Target, guanylate kinase from Bacillus: MIYALVGKSCSGKSTVFKRLMELGFETTTSYTTRPKRPSEVDGKEYKFISVEEFHKKIDSIVAPRCYNDWFYGIDMTSIDDSKDQVVIVDPQGYRDLVEALGDHHVVGIYYMVPFPFRLVRGINRKDRLSELIRRFIADESDFQHIEREVDHIIYNLEFHSVLDATLEIIKGGSQK

Starting minibinder: MSIIERFLIQMLAALDERDDDDDDNEDQLDELKRILARVGDATSPSEVRSILEEALEVIARMAS

Here is the predicted structure of the unmutated complex.
Amino acid sequence: MIYALVGKSCSGKSTVFKRLMELGFETTTSYTTRPKRPSEVDGKEYKFISVEEFHKKIDSIVAPRCYNDWFYGIDMTSIDDSKDQVVIVDPQGYRDLVEALGDHHVVGIYYMVPFPFRLVRGINRKDRLSELIRRFIADESDFQHIEREVDHIIYNLEFHSVLDATLEIIKGGSQK
Amino acid sequence: MSIIERFLIQMLAALDERDDDDDDNEDQLDELKRILARVGDATSPSEVRSILEEALEVIARMAS
């Protein structure tokens, strides 16, 4: 089963994802053209490739996106529906996964966090304010109607409650 | 268009017009961030709106 984690900027989905990886859950293989940070290990979360390589692989990539002029995408051959795999995607990436695999192989989980909470979280992360606002603008368009399309909506704001709700969905969702 | 969308569009436009090299802009951005952080303590949609409008007034002075 593929568990697609979906949420607007500063929804906490990345923190949930990191905790699930620490608990031993597996993810699909993802490519990015973003430069690798010194703390990152190639092949762990991403395979860091050139833009040229990404374009050569485009036919084997599912859920491609562009952010800040860098490309991201999931290696279609790394998807194994005989295993529970966790992945972060935007709404279009979620729709692309459902189209590729069928809706009974993909469980969409939407982390719904109100705008005031997300804004304060973003300010506290010390990102440039213009970049934070630009991401929030894109989210308003990209996330229209997503709550009608996903299988589960998590409204909890406290991290451990969000993680527990996510784990209950994964524990029960293998029978979808 | 919702109040949140209007706020985001107006805020970005004003932020893009400012000079990034001005030290006074760093102090004004800190004031702006302090105003916006108050939305976390808001208890009503009208209070959120008031805080966002206050932030827009501050950024408008920075762009003039």

All structures and changes in binding described here are a computational model's predictions, not measurements.

## Round 1

What happens when the binder's first helix takes the mutation I9→K?

Prediction: The mutation is computed to be unfavorable. I9 only grazes the target's I137, whereas K9 packs against it. Closer contact need not be better contact, and a plausible cost is that lysine brings a charge toward a hydrophobic side chain that cannot compensate for it. The starting design stays in place.

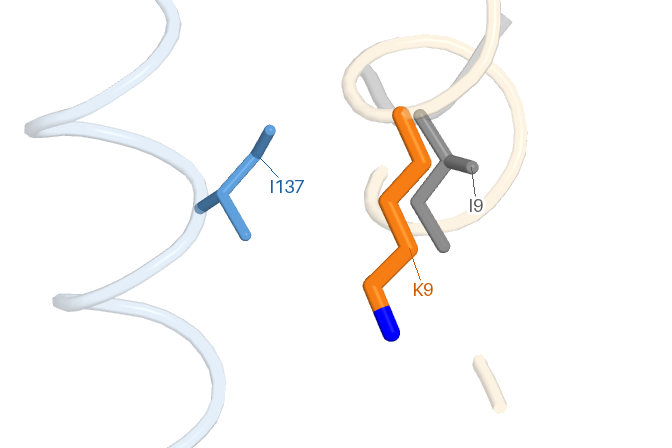
I9→K beside the target's I137, with the old side chain in gray, the new one in orange and the target in blue. The close-ups each come from a single predicted structure, whose polar contacts are dashed; the text goes by what most predictions agree on, which may be fewer bonds.

## Round 2

How does the binder fare with Q10→R in helix 1 and A37→L in helix 2?

Prediction: Predicted affinity increases. Neither Q10 nor R10 makes steady contact with the target. The small A37 hardly reaches the target's V120 and I123, while L37 packs against both. Covering this hydrophobic surface with a longer nonpolar side chain is the likelier source of the gain, although neither mutation is tried alone. Both are carried forward into the best design so far.

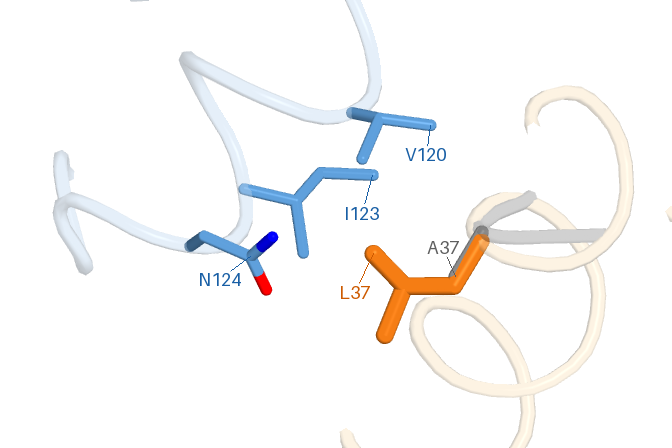
A37→L with the target's V120, I123 and N124.

## Round 3

What follows from I4→T and E5→P, near the start of the binder's helix 1?

Prediction: The pair brings a large predicted loss, with no reliable binding pose. In the best design so far, I4 packs against the target's F115 and E5 against its E140. Threonine offers the aromatic ring less nonpolar surface, and proline lacks the backbone NH used in helical hydrogen bonds. Either could be responsible, and both are dropped.

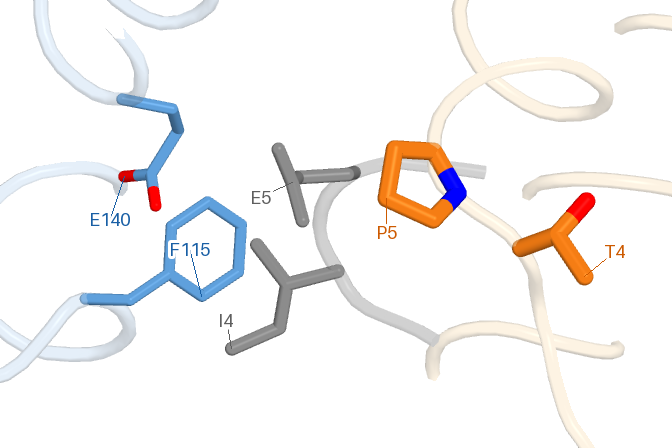
I4→T and E5→P laid onto the earlier pose, with the target's F115 and E140.

## Round 4

What is the effect of L36→F in the binder's helix 2?

Prediction: This mutation is computed to be strongly unfavorable. L36 packs against the target's L119 and I123. F36 keeps these contacts and also reaches P116, while the binder's E26 gains a salt bridge to the target's K126. The added contacts do not explain the loss. Perhaps the broad, rigid ring fits between the helices less well than leucine and shifts the binder. L36 stays.

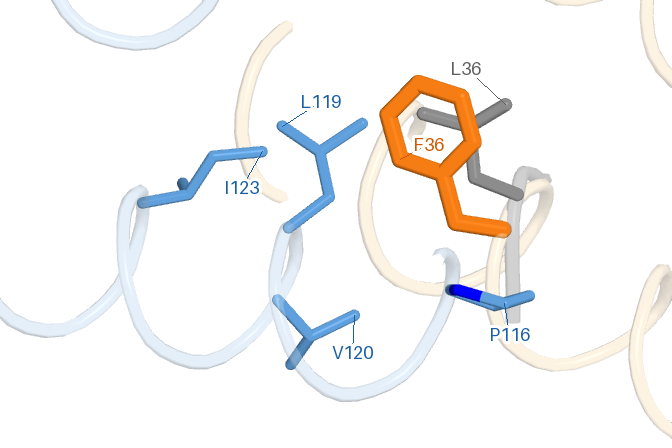
L36→F with the target's P116, L119, V120 and I123, the old binder laid onto the new pose.

## Round 5

How do L12→V in the binder's helix 1 and L15→P in the following loop affect binding?

Prediction: Predicted affinity decreases sharply, and the binder cannot be placed with confidence. L12 had packed against the target's S130, R134 and I137, and L15 against L129 and S130. Valine is shorter and less suited to a helix, and proline constrains the backbone, so either might undo the packing along this target helix. Both leucines are retained.

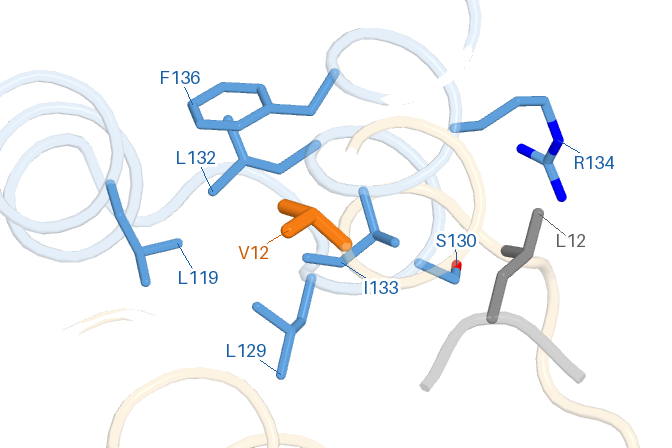
L12→V laid onto the earlier pose, with target residues including S130, I133 and R134.

## Round 6

What does E5→A do in the binder's helix 1?

Prediction: Predicted affinity is essentially unchanged. E5 lies against the target's E140, while A5 has no steady target contact. Two glutamates make no natural pair, and their contact appears to contribute little. This also suggests that merely losing the glutamate was not the trouble in round 3. The best design so far keeps E5.

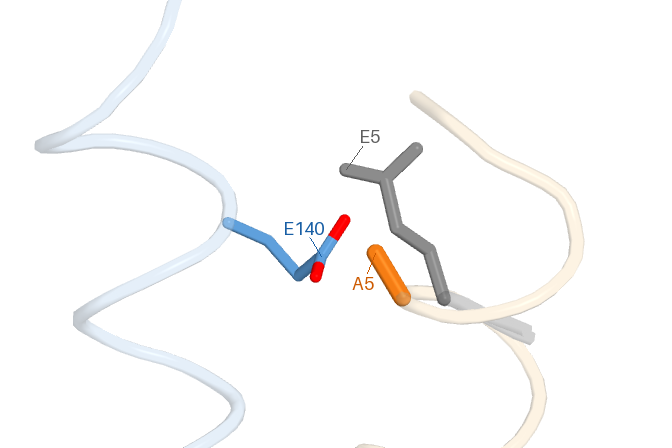
E5→A beside the target's E140.

## Round 7

What comes of combining L8→F in the binder's helix 1 with L15→E in the loop?

Prediction: The result is a large predicted loss and an uncertain pose. L8 had nestled among the target's F115, I133, F136 and I137, a hydrophobic cluster that may lack room for a phenyl ring. Glutamate at 15 would put a charge where leucine covered the target's L129 and S130. The two effects cannot be separated, and neither mutation is kept.

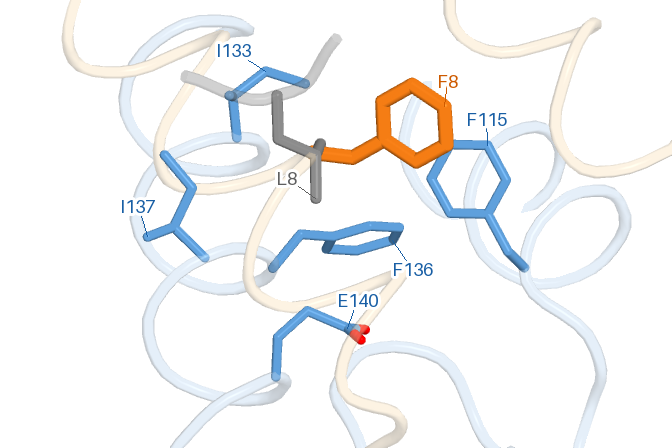
L8→F laid onto the earlier pose, with the target's F115, I133, F136, I137 and E140.

## Round 8

How does the binder respond to M11→Y in helix 1 and V39→D in helix 2?

Prediction: Together they are computed to be highly unfavorable, leaving no dependable pose. M11 had rested on the target's I133, and V39 on its P116. Tyrosine is bulkier and less adaptable than methionine, while aspartate is costly to shield from water against a proline ring. Either mismatch could account for the loss, and the pair is discarded.

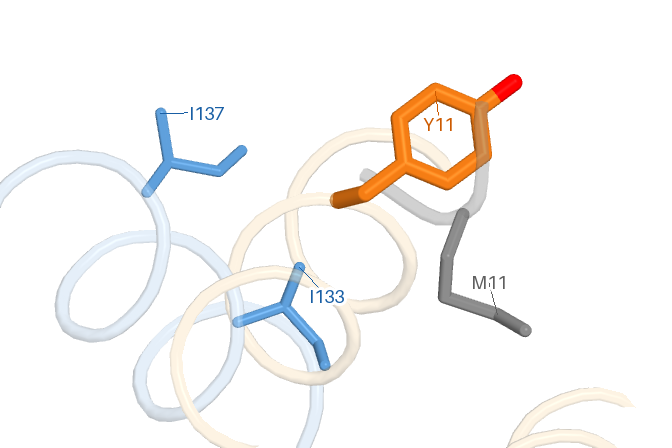
M11→Y laid onto the earlier pose, with the target's I133 and I137.

## Round 9

What happens with I4→L and E5→V in the binder's helix 1?

Prediction: The pair is computed to be about neutral. L4 packs against the target's F115 as I4 does, and V5 takes over the contact with the target's E140. Position 4 seems to accept another aliphatic side chain of the same size, and position 5 again appears not to need its charge. The best design so far is unchanged.

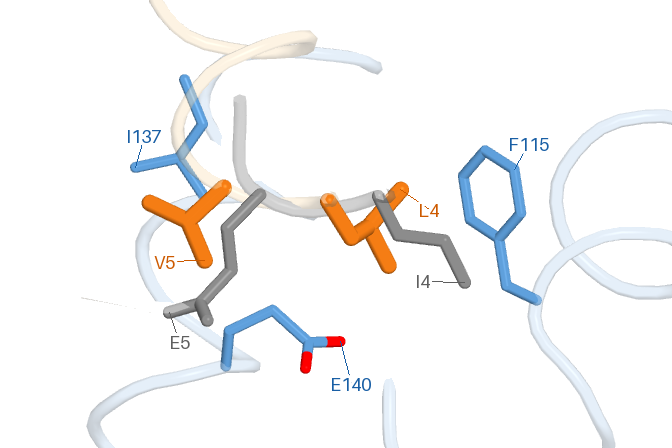
I4→L and E5→V with the target's F115, I137 and E140.

## Round 10

What is the outcome of E5→K in the binder's helix 1 together with K33→W in helix 2?

Prediction: Predicted affinity decreases greatly. K5 keeps the contact with the target's E140, adds packing against I137 and forms a hydrogen bond to S141. K33 had packed against the target's I123 and L129, but W33 holds only I123, and the binder's L36 trades the target's L119 for L129. Since position 5 tolerates alanine and valine, the bulky tryptophan disturbing helix 2 is the likelier cause, though this pairing cannot establish it. Neither mutation is adopted.

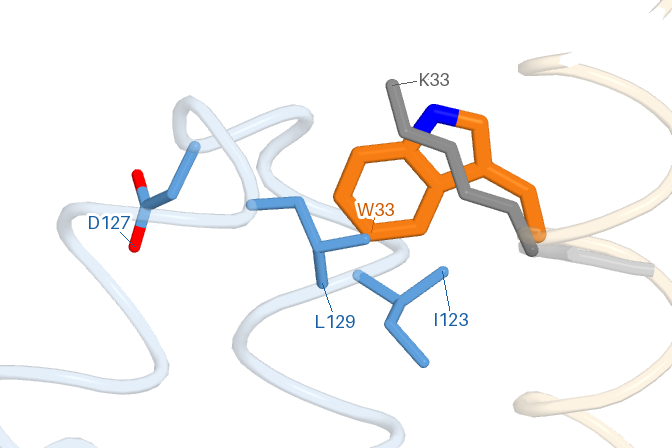
K33→W with the target's I123, D127 and L129.

## Round 11

How do L15→S in the binder's loop and L36→Y in helix 2 fare together?

Prediction: A large predicted loss follows, without a trustworthy pose. Serine is small and polar, an unlikely substitute for leucine against the target's L129 and S130. Tyrosine puts a ring where L36 met the target's L119 and I123. Round 4 suggests that a ring there could be enough to cause the loss, so the cost of serine remains unknown. Both mutations are dropped.

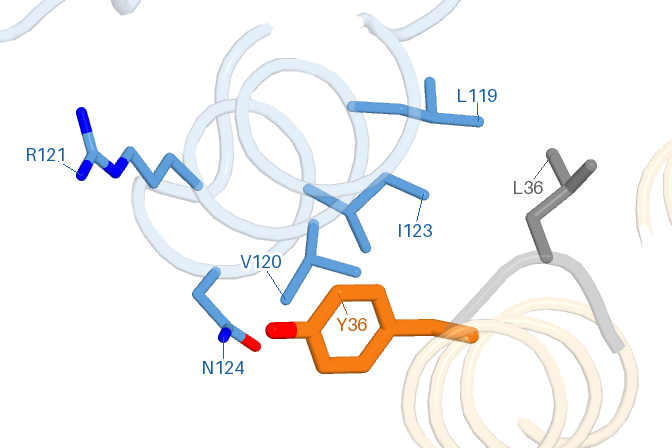
L36→Y laid onto the earlier pose, with target residues including L119, V120 and I123.

## Round 12

What results from K33→M and L36→N, both in the binder's helix 2?

Prediction: The combination is computed to be very unfavorable, and no convincing pose emerges. Methionine could plausibly mimic the nonpolar stem of K33 against the target's I123 and L129. Asparagine, however, sets a polar amide where L36 covered the target's L119 and I123. With the aromatic variants, this hints that position 36 needs both leucine's shape and its hydrophobicity, although N36 is not tested alone. K33 and L36 remain.

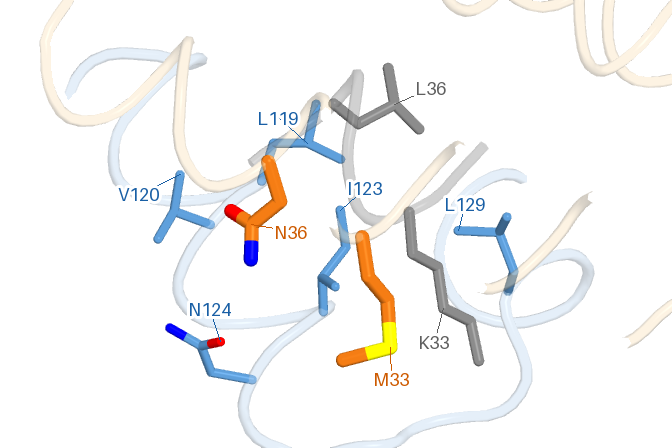
K33→M and L36→N laid onto the earlier pose, with the target's L119, V120, I123, N124 and L129.

## Round 13

What does V48→Q do in the binder's helix 3?

Prediction: The mutation gives a predicted gain. V48 only brushes the target's P116, and Q48 has no steady target contact. Elsewhere, the binder's L32 comes to pack against the target's I123. The benefit may be indirect: glutamine suits a helix better than valine does and could let the bundle settle differently on the target. Q48 joins R10 and L37 in the best design so far.

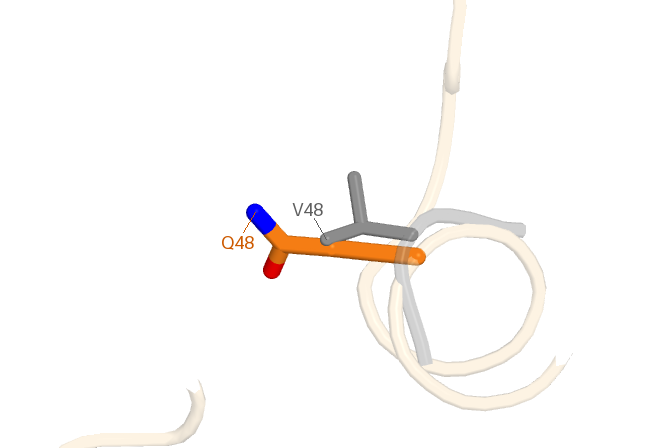
V48→Q, the old binder laid onto the new pose, with no target residue close enough to draw.

## Round 14

What is the effect of K33→E and V39→I in the binder's helix 2?

Prediction: Predicted affinity decreases. K33 now packs against the target's V120 and I123 and forms a hydrogen bond to N124, whereas E33 retains only I123. I39 adds the target's F115 to the P116 contact that valine makes.

The surrounding packing also shifts. The binder's L29 and L32 leave the target's I123 as L36 and L37 meet it, L32 moves to the target's L129, and the binder's L12 loses I133. Giving up lysine's reach and hydrogen bond may be the cost, but the larger residue at 39 could also drive the shift. Neither mutation is kept.

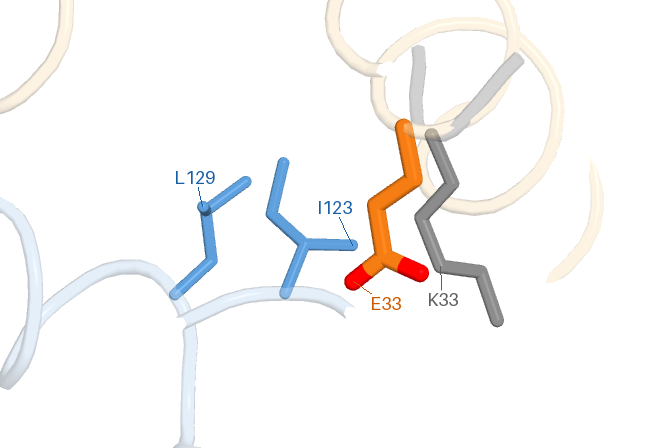
K33→E with the target's I123 and L129, the old binder laid onto the new pose.

## Round 15

How does the binder fare with D19→E in the loop and E53→D in helix 3?

Prediction: There is no appreciable predicted gain or loss. Neither position contacts the target steadily, before or after. Each mutation preserves the negative charge and changes the length by one carbon, which probably matters little away from the interface. The pair is not carried forward.

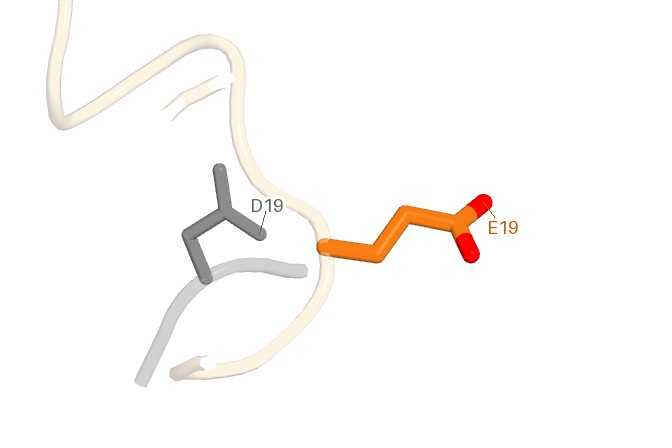
D19→E as part of the paired mutation, the old binder laid onto the new pose, with no target residue close enough to draw.

## Round 16

What does the binder's D19→E do on its own?

Prediction: Predicted affinity stays about level. Like aspartate, glutamate at this loop position has no steady partner on the target. Read with round 15, this suggests that E53→D also has little effect. D19 stays.

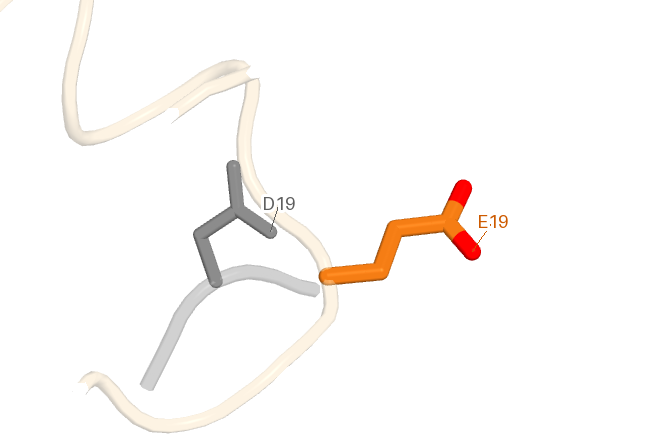
D19→E alone, the old binder laid onto the new pose, with no target residue close enough to draw.

## What the target wants

The best design overall carries Q10→R, A37→L and V48→Q: MSIIERFLIRMLAALDERDDDDDDNEDQLDELKRILLRVGDATSPSEQRSILEEALEVIARMAS

Its interface is modelled with confidence, and it shows a large predicted gain over the starting design.

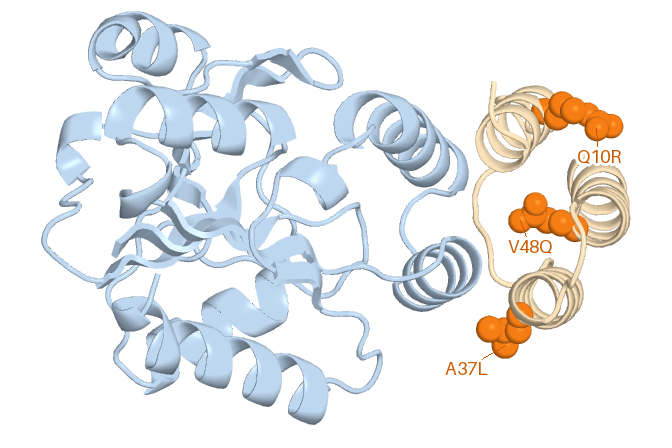
The final complex, with the target in pale blue, the binder in pale orange and the mutated side chains as orange spheres.

The predictions favor mostly nonpolar side chains of well-matched size against two target helices. From the binder's helix 1, I4 and F7 cover the target's F115, and L8 sits among F115, I133, F136 and I137. The binder's M11, L12 and L15 extend this packing across the target's L129, S130, I133, R134 and I137.

From helix 2, L29 and L32 meet the target's I123, L36 covers L119 and V120, L37 covers F117 and V120, and V39 rests on P116. The binder's K33 appears to suit its place by laying its stem on the target's V120 and I123 while hydrogen bonding to N124.

The predictions favor leucine at binder position 36 and, with less direct evidence, at 37, along with glutamine over valine at 48. They leave room for leucine at 4, alanine or valine at 5, and either acidic residue at 19 and 53. They argue against lysine at 9 and phenylalanine at 36. Paired mutations further caution against prolines at contact positions, larger rings at 8, 11 and 33, and polar or charged replacements for the nonpolar residues at 4, 15, 36 and 39. Added contacts alone do not ensure a predicted gain.